The binder covered a largely helical surface of the regulatory protein RecX from Peptococcaceae. One target helix offered leucines, a tyrosine and several polar groups, then ran into a loop bearing two arginines. Another tyrosine and a leucine-rich helix end and loop completed the site.

Target sequence, possibly a single domain of the protein: MPGQLEKAKHYALNLLSYRRRSEEEVRNRLRKAEFEAVVIEETMGFLKEYNYINDRDFAGSWVNDRLALKPVGRRRLRWELQQKGVARDIIEQAVNIIDENDEYNMALQLVRKKFSTDINCTSTKIASFLQRRGFSAGVIITICNNIHGKGL

Starting design, a 94-residue minibinder: SRFARALFEALARIVREGIIQDRANRLLSELLRPFFEENGLPQEAAVAFANALRTFLGNARLEGVDEAELRRRFDRFMEENRGRFPELYRAIER

Structure prediction before any mutation:
Amino acid sequence: MPGQLEKAKHYALNLLSYRRRSEEEVRNRLRKAEFEAVVIEETMGFLKEYNYINDRDFAGSWVNDRLALKPVGRRRLRWELQQKGVARDIIEQAVNIIDENDEYNMALQLVRKKFSTDINCTSTKIASFLQRRGFSAGVIITICNNIHGKGL
Amino acid sequence: SRFARALFEALARIVREGIIQDRANRLLSELLRPFFEENGLPQEAAVAFANALRTFLGNARLEGVDEAELRRRFDRFMEENRGRFPELYRAIER
Repeated sequence: MPGQLEKAKHYALNLLSYRRRSEEEVRNRLRKAEFEAVVIEETMGFLKEYNYINDRDFAGSWVNDRLALKPVGRRRLRWELQQKGVARDIIEQAVNIIDENDEYNMALQLVRKKFSTDINCTSTKIASFLQRRGFSAGVIITICNNIHGKGL
Repeated sequence: SRFARALFEALARIVREGIIQDRANRLLSELLRPFFEENGLPQEAAVAFANALRTFLGNARLEGVDEAELRRRFDRFMEENRGRFPELYRAIER
């Protein structure tokens, strides 16, 4: 038992040195490595006690990193965090740093970058592009209504 | 110090080239992991320092800083974190 606990801690800390991970990600990796359930839960207790894992920090950093590189809408961010097993209240806390105006401005910048040279750009193309990136229907509708033919 | 210079060069490359998060994590891990192992530094410090560094990088990228400002922020980051990682900084300064 003590030797397995030290092995599980070493394994988990090695994973975390590479990047932040959600609790569910670490649990799944420990299960796949075939540690016993009691050892996994003691390991998770250690990791949480010393703040080596924290799903609020994970979700916050996830949102910031996605926004810094290639902005996506709030629907896409929620979906991505759901795939990581983050609890709904934590997801909403992280995503809500982006208000609707922020989401609109991000979508507008992406549309201008993508379609500024596309003489045949249509509202349907713009809507499809934004929908694939997970922007809300309200933001998409507003952008399509505000973009006039040549302003695309 | 050679390690601090290499670390800044990696961060600057990540920002300049717009390197995606997964690849950025790999590039930083390839620099940090051997240094920690070679100098016998604890895994707990590796996790804590890497997380601080990722927060630093994420904020710099989100704010769109240029390379001169990245350098100033990096120097401040390194000085602010000296007290948290005394064994790491002794290794860096050898």

All structures and outcomes described here were predicted by a model, not measured in experiments. The binder faced the target mainly through its second and third helices. Each trial edited the baseline, meaning the best design up to that point, and was compared with it.

The first trial combined Asn25Arg and Ser29Leu in helix 2 with Asn51Arg in helix 3. Binder Asn25 and Ser29 had rested against target Tyr18, while binder Asn51 lay against target Arg20 and made a backbone hydrogen bond with it. The calculation strongly disfavored the variant and could not place it reliably. Adding positive charge near target Arg19 and Arg20 may have caused repulsion, though no single edit could be blamed.

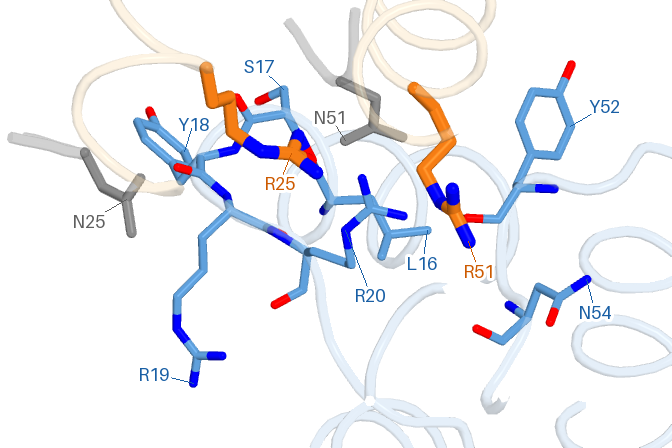
Asn51Arg and Asn25Arg near target Tyr18, Arg19, Arg20 and Tyr52, with old side chains gray, new ones orange and target residues blue. Throughout, dashed lines are the polar contacts of just the one model drawn; the discussion ignores those that don't recur across predictions.

Next came Gly18Phe in a binder loop, with Arg54Asp and Arg61Trp in helix 3. Binder Gly18 had grazed target Leu69, and binder Arg61 had leaned on it. Binder Arg54 had hydrogen-bonded to the backbone of target Ser17 and Tyr18 and contacted target Arg19. Predicted affinity fell sharply, and no dependable binding arrangement emerged. Aspartate cannot donate arginine's hydrogen bonds, but either new aromatic ring could also have interfered.

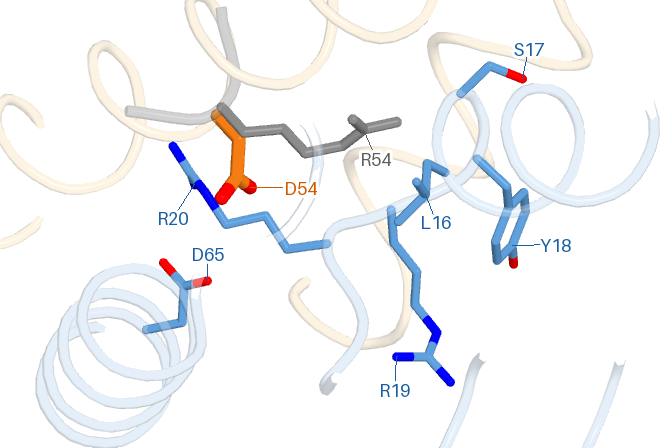
Arg54Asp, overlaid on the earlier design's pose, beside target Ser17, Tyr18, Arg19 and Arg20.

The third trial made only Asn25Asp, at a position touching target Tyr18. Predicted affinity held about level, and the edit was not kept. The aspartate lay against target Arg19, while packing against target Arg20 passed from binder Asn51 to Arg54. An acid beside an arginine thus brought no automatic gain.

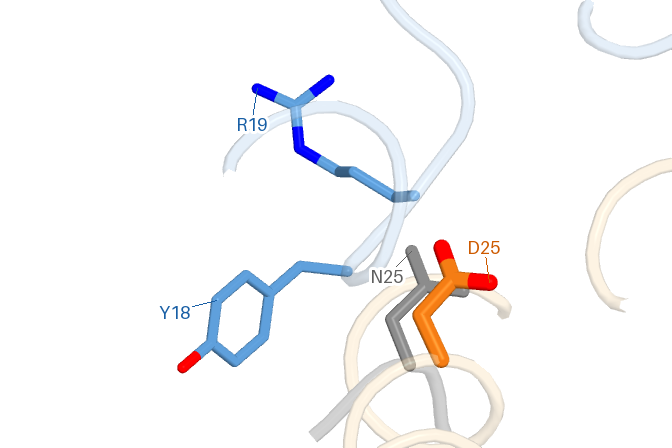
Asn25Asp with target Tyr18 and Arg19.

Thr55Tyr replaced a helix 3 threonine that hydrogen-bonded to target Arg20. The modelled interface deteriorated severely, leaving the binder's position uncertain. Both side chains carry a hydroxyl, but tyrosine holds it at the far end of a large ring, which probably could not fit while preserving the bond.

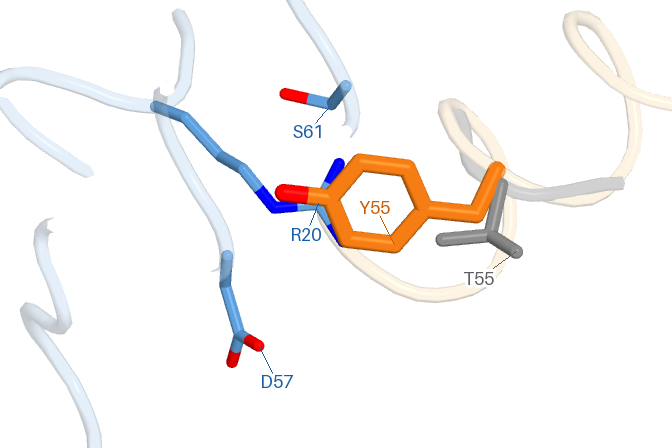
Thr55Tyr, superimposed on the earlier design's pose, near target Arg20, Asp57 and Ser61.

Gln43Leu, also in helix 3, changed a residue that touched target His10 and Leu13 and hydrogen-bonded to the His10 backbone. The calculation favored this edit, and it entered the baseline. Leucine gave up the bond but kept both neighbours and added target Asn14, while binder Asn51 stopped packing against target Arg20. Nonpolar contact beside target Leu13 was probably worth more than a hydrogen bond for which water could compete.

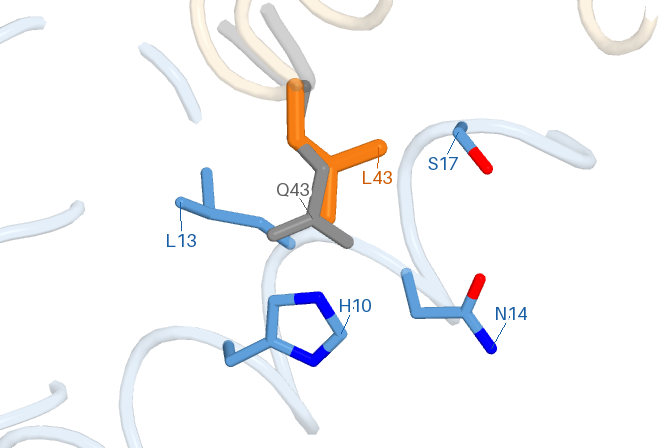
Gln43Leu among target His10, Leu13, Asn14 and Ser17.

The sixth trial joined Gly18Arg, Ser29Ala and Ala46Leu. The loop glycine had only brushed target Leu69, the serine had met target Tyr18, and the helix 3 alanine had no lasting partner. Predicted affinity rose, and all three edits were carried forward alongside Gln43Leu.

Binder Arg18 now lay along target Leu69 and hydrogen-bonded to the backbone of target Ala68. Binder Ala29 stayed against target Tyr18, and binder Leu46 reached target Ser17. Binder Asn51 and Arg54 gained hydrogen bonds to the backbones of target Tyr52 and Leu16, respectively, and Arg54 also met target Arg20. Helix 3 may have settled more snugly, but the gain belonged to the edits as a group.

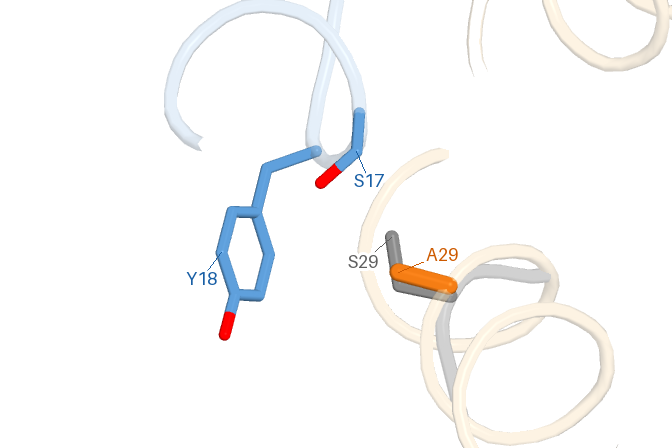
Ser29Ala beside target Ser17 and Tyr18.

Ile19Tyr, Glu44Asp and Arg61Gly followed. The loop isoleucine had skimmed target Leu69, the arginine had rested on it, and the helix 3 glutamate had contacted target Leu13 and Tyr52. The calculation disfavored the set. Although the aspartate kept its neighbours and added a hydrogen bond to target Tyr52, neither the new tyrosine nor the glycine held a stable contact. Binder Ile20 picked up target Leu69, but binder Arg18 lost its contacts and binder Arg54 its bond to target Leu16. Glycine, a poor helix former, may have loosened that part of helix 3.

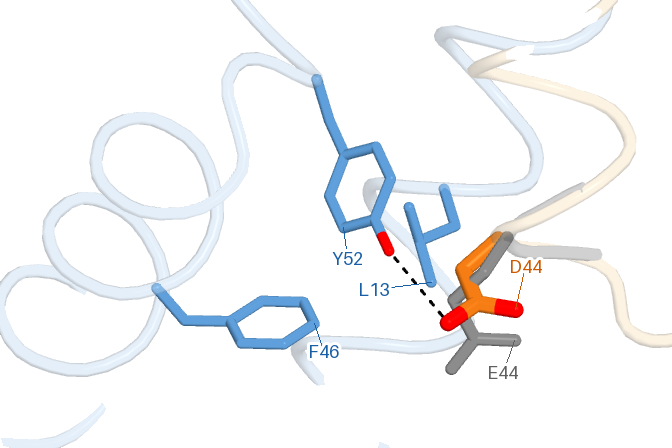
Glu44Asp with target Leu13, Phe46 and Tyr52.

The eighth trial made Arg33Phe, Glu44Tyr and Arg61Ile. From helix 2, binder Arg33 had hydrogen-bonded to target Asn14, Ser17 and Tyr18. The glutamate had touched target Leu13 and Tyr52, and binder Arg61 target Leu69. Predicted affinity fell steeply. With no trustworthy placement of the binder, contacts could not explain why exchanging these charges for bulky, neutral groups cost so much.

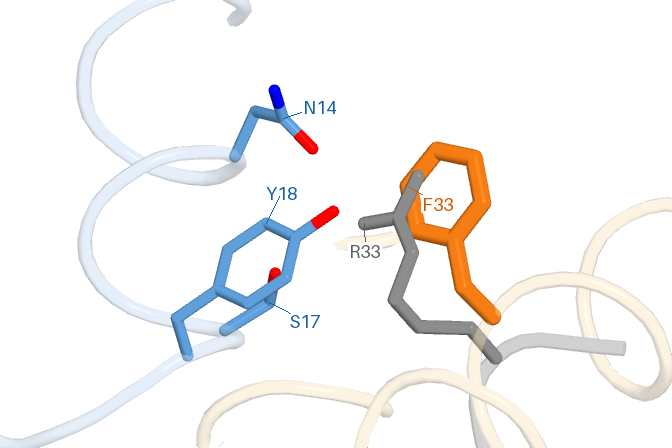
Arg33Phe near target Asn14, Ser17 and Tyr18.

Glu44Lys alone reversed the charge of the residue lying against target Leu13 and Tyr52. The calculation was essentially indifferent, so glutamate stayed. Lysine retained only the contact with target Tyr52, and the result suggested that charge mattered little here.

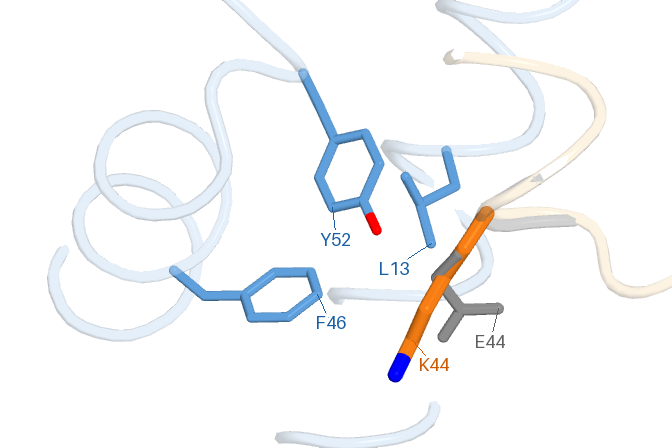
Glu44Lys beside target Leu13, Phe46 and Tyr52.

The tenth trial altered helix 3 through Asn51Tyr, Arg54Ile and Leu62Gln. The asparagine had hydrogen-bonded with target Arg20 and Tyr52, the arginine with the backbone of target Leu16 and Ser17, and the leucine had touched target Leu67. The modelled interface deteriorated greatly. Tyrosine preserved the asparagine's bonds and packed against target Leu16 and Arg20, but isoleucine and glutamine made only glancing contacts. Binder Arg18 and Asn25 also lost their partners. The edits at binder positions 54 and 62 therefore seemed the likelier causes.

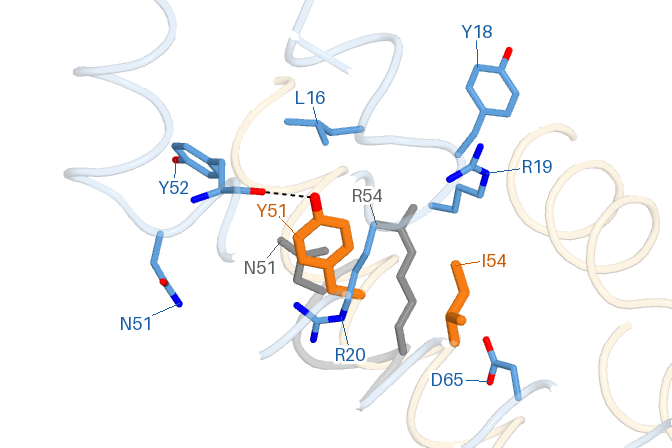
Asn51Tyr and Arg54Ile among target Leu16, Arg19, Arg20 and Tyr52.

Arg18Glu, Leu46Phe and Thr55Val came together. The arginine had engaged target Ala68 and Leu69, the leucine had touched target Ser17, and the threonine had hydrogen-bonded to target Arg20. This combination was heavily disfavored by the calculation. Phenylalanine still met target Ser17, but glutamate scarcely reached target Leu69, valine only grazed target Arg20, and binder Asn51 lost its bond to target Tyr52. Valine resembles threonine in shape but lacks the hydroxyl, making that loss a plausible contributor.

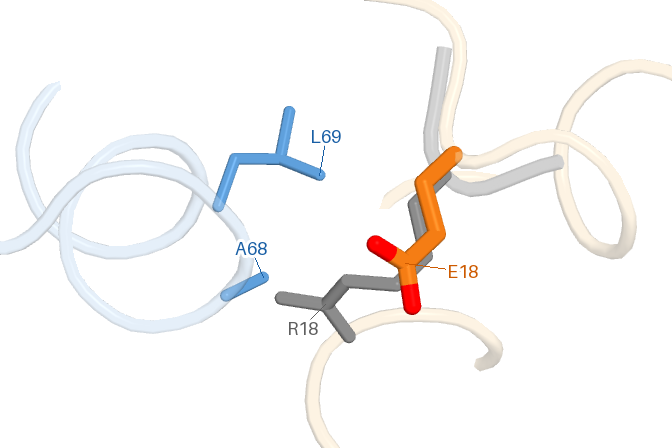
Arg18Glu next to target Ala68 and Leu69.

The twelfth trial comprised Ala29Tyr, Val47Ala and Thr55Ile. The alanine had faced target Tyr18, and the threonine had bonded to target Arg20. In helix 3, the valine had nestled among target Leu13, Leu16, Ser17 and Tyr52. A large fall in predicted affinity followed, with no reliable model of the complex. Crowding at binder position 29, a cavity at 47 and a missing hydroxyl at 55 were all possible causes.

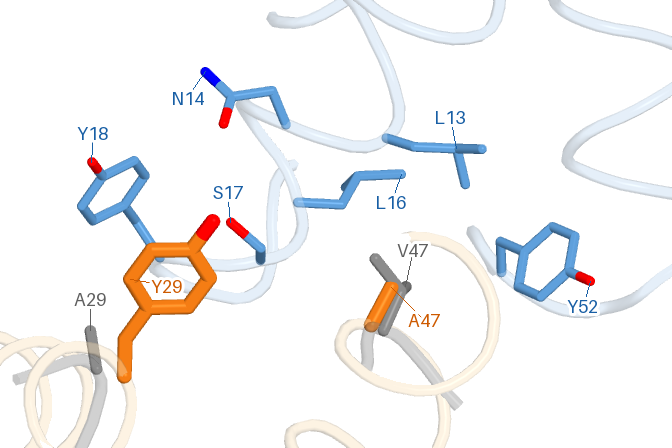
Val47Ala and Ala29Tyr, overlaid on the earlier design's pose, with target Leu13, Leu16, Tyr18 and Tyr52.

Arg18Glu then returned alone, replacing the loop residue that bonded to the backbone of target Ala68 and lay along target Leu69. Predicted affinity hardly moved, and the baseline kept arginine. Glutamate merely brushed target Leu69, so the arginine's contacts appeared dispensable. The loss in the eleventh trial therefore probably depended on Leu46Phe, Thr55Val or both.

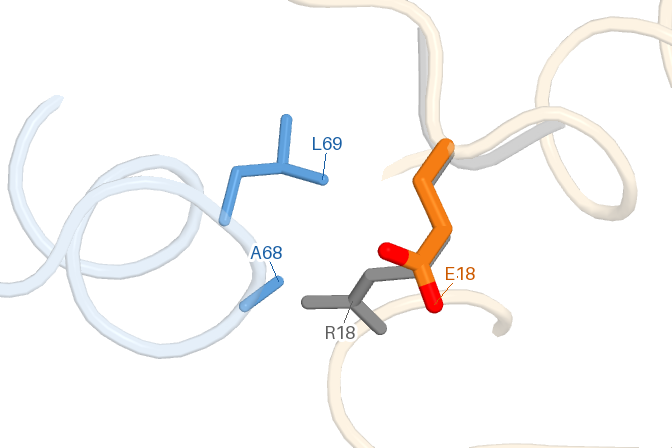
The lone Arg18Glu edit with target Ala68 and Leu69.

Ile20Met changed a loop residue that only skirted target Leu69 and Lys70. The calculation showed no clear preference, and the edit was dropped. Methionine did pack against both residues, but the cost of ordering its flexible side chain may have offset that contact.

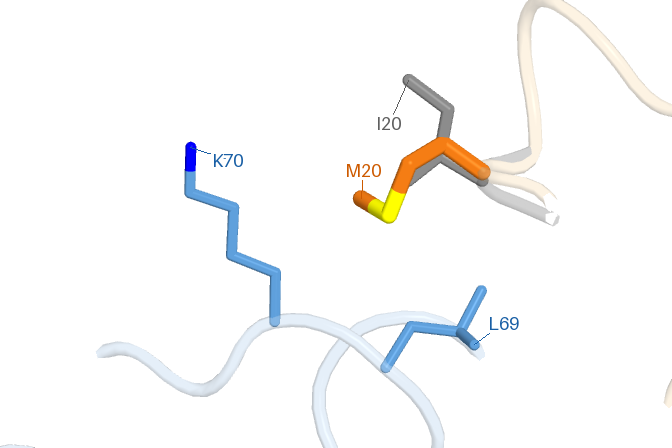
Ile20Met beside target Leu69 and Lys70.

Asn25Gln lengthened a helix 2 side chain that, in this baseline, rested against target Arg19. The modelled interface was about as favorable as before, so asparagine remained. Glutamine kept that contact and hydrogen-bonded to the backbone of target Arg20, while binder Gln21 gained contact with target Ser61 and a backbone hydrogen bond with target Asp65. These bonds may simply have replaced bonds to water.

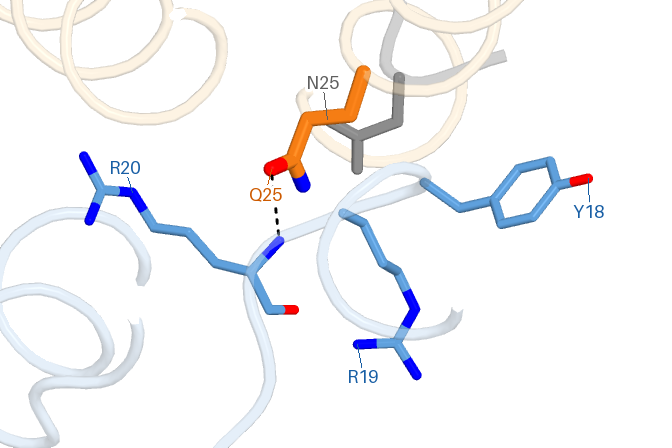
Asn25Gln near target Tyr18, Arg19 and Arg20.

The sixteenth trial combined Arg54Asp, Arg61Thr and Leu62Thr. Binder Arg54 had bonded to the backbone of target Leu16 and Ser17, while the other two had contacted target Leu69 and Leu67, respectively. Predicted affinity fell a long way. Aspartate formed a salt bridge with target Arg20 and a hydrogen bond to target Ser61, and binder Thr61 still met target Leu69, but binder Thr62 made only faint contacts. The salt bridge apparently could not compensate for the lost backbone bonds and leucine packing.

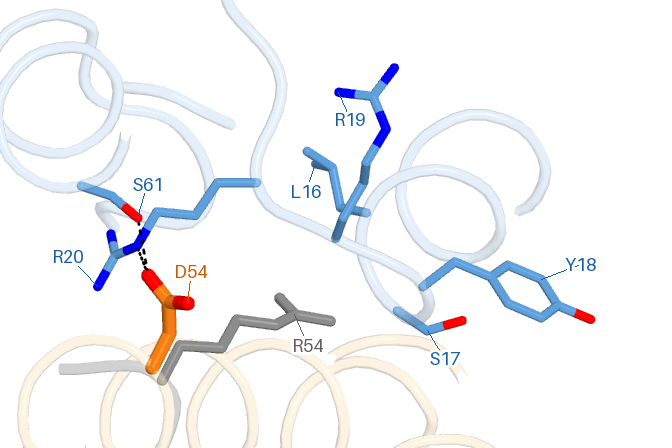
Arg54Asp among target Leu16, Ser17, Arg20 and Ser61.

Arg33Leu removed a helix 2 side chain that hydrogen-bonded to target Asn14, Ser17 and Tyr18 and packed against that tyrosine. Predicted affinity stayed roughly unchanged, and the baseline stood. Leucine kept only the packing against target Tyr18, suggesting that the polar network contributed little net benefit.

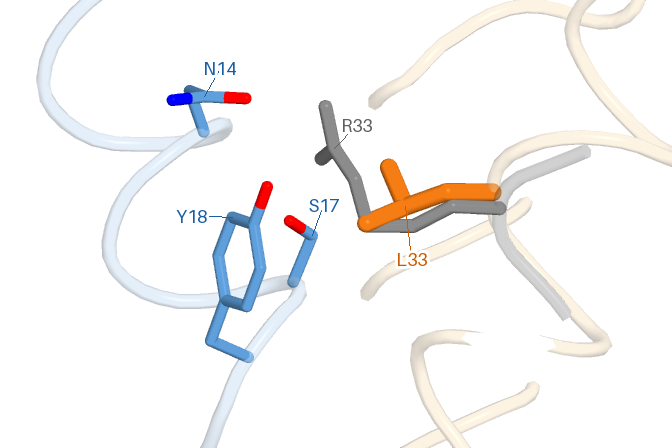
Arg33Leu with target Asn14, Ser17 and Tyr18.

Arg54Leu, made alone, replaced the arginine that bonded to the backbone of target Leu16 and Ser17 and lay against target Arg19 and Arg20. The calculation disfavored it. Leucine retained only target Arg20. Binder Arg61 and Leu62 lost target Leu69 and Leu67, although binder Ile20 and Gln21 gained interactions with target Leu69 and Asp65. Backbone carbonyls at a helix end often lack partners, and arginine probably supplied hydrogen bonds there that leucine, isoleucine and aspartate could not.

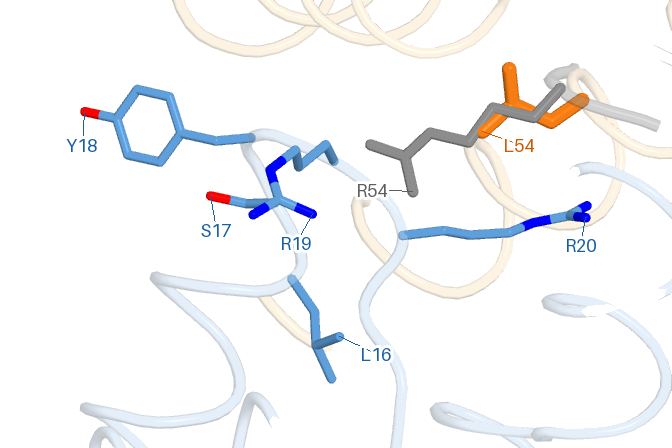
Arg54Leu beside target Leu16, Ser17, Arg19 and Arg20.

The best design was the one from the sixth trial, carrying Gly18Arg, Ser29Ala, Gln43Leu and Ala46Leu. The calculation strongly favored it over the starting design, and its interface was predicted with confidence.

Final sequence: SRFARALFEALARIVRERIIQDRANRLLAELLRPFFEENGLPLEALVAFANALRTFLGNARLEGVDEAELRRRFDRFMEENRGRFPELYRAIER

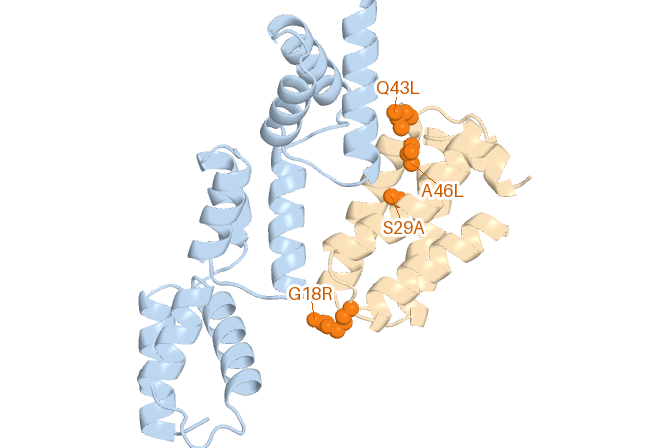
The whole final complex, with the target pale blue, the binder pale orange and side chains that differ from the start as orange spheres.

Against this target, the predictions favored a binder anchored by helix 3. The clearest evidence, from single edits, supported leucine at binder position 43 against target His10, Leu13 and Asn14, arginine at 54 bonding to the backbone of target Leu16 and Ser17, and threonine rather than tyrosine at 55 beside target Arg20. Grouped edits gave weaker support for a small alanine at binder position 29, nonpolar Leu46, Val47 and Leu62, and the compact, polar Asn51.

Binder positions 18, 20, 25, 33 and 44 each tolerated the single substitutions tried, and extra contacts from those edits did not raise predicted affinity. The predictions argued against removing binder Arg54, even in a variant that gained a salt bridge, and against bulk at position 55. More tentatively, they disfavored losing the hydroxyl at 55, shrinking binder Val47, placing large side chains at binder position 29, or adding further arginines near target Arg19 and Arg20.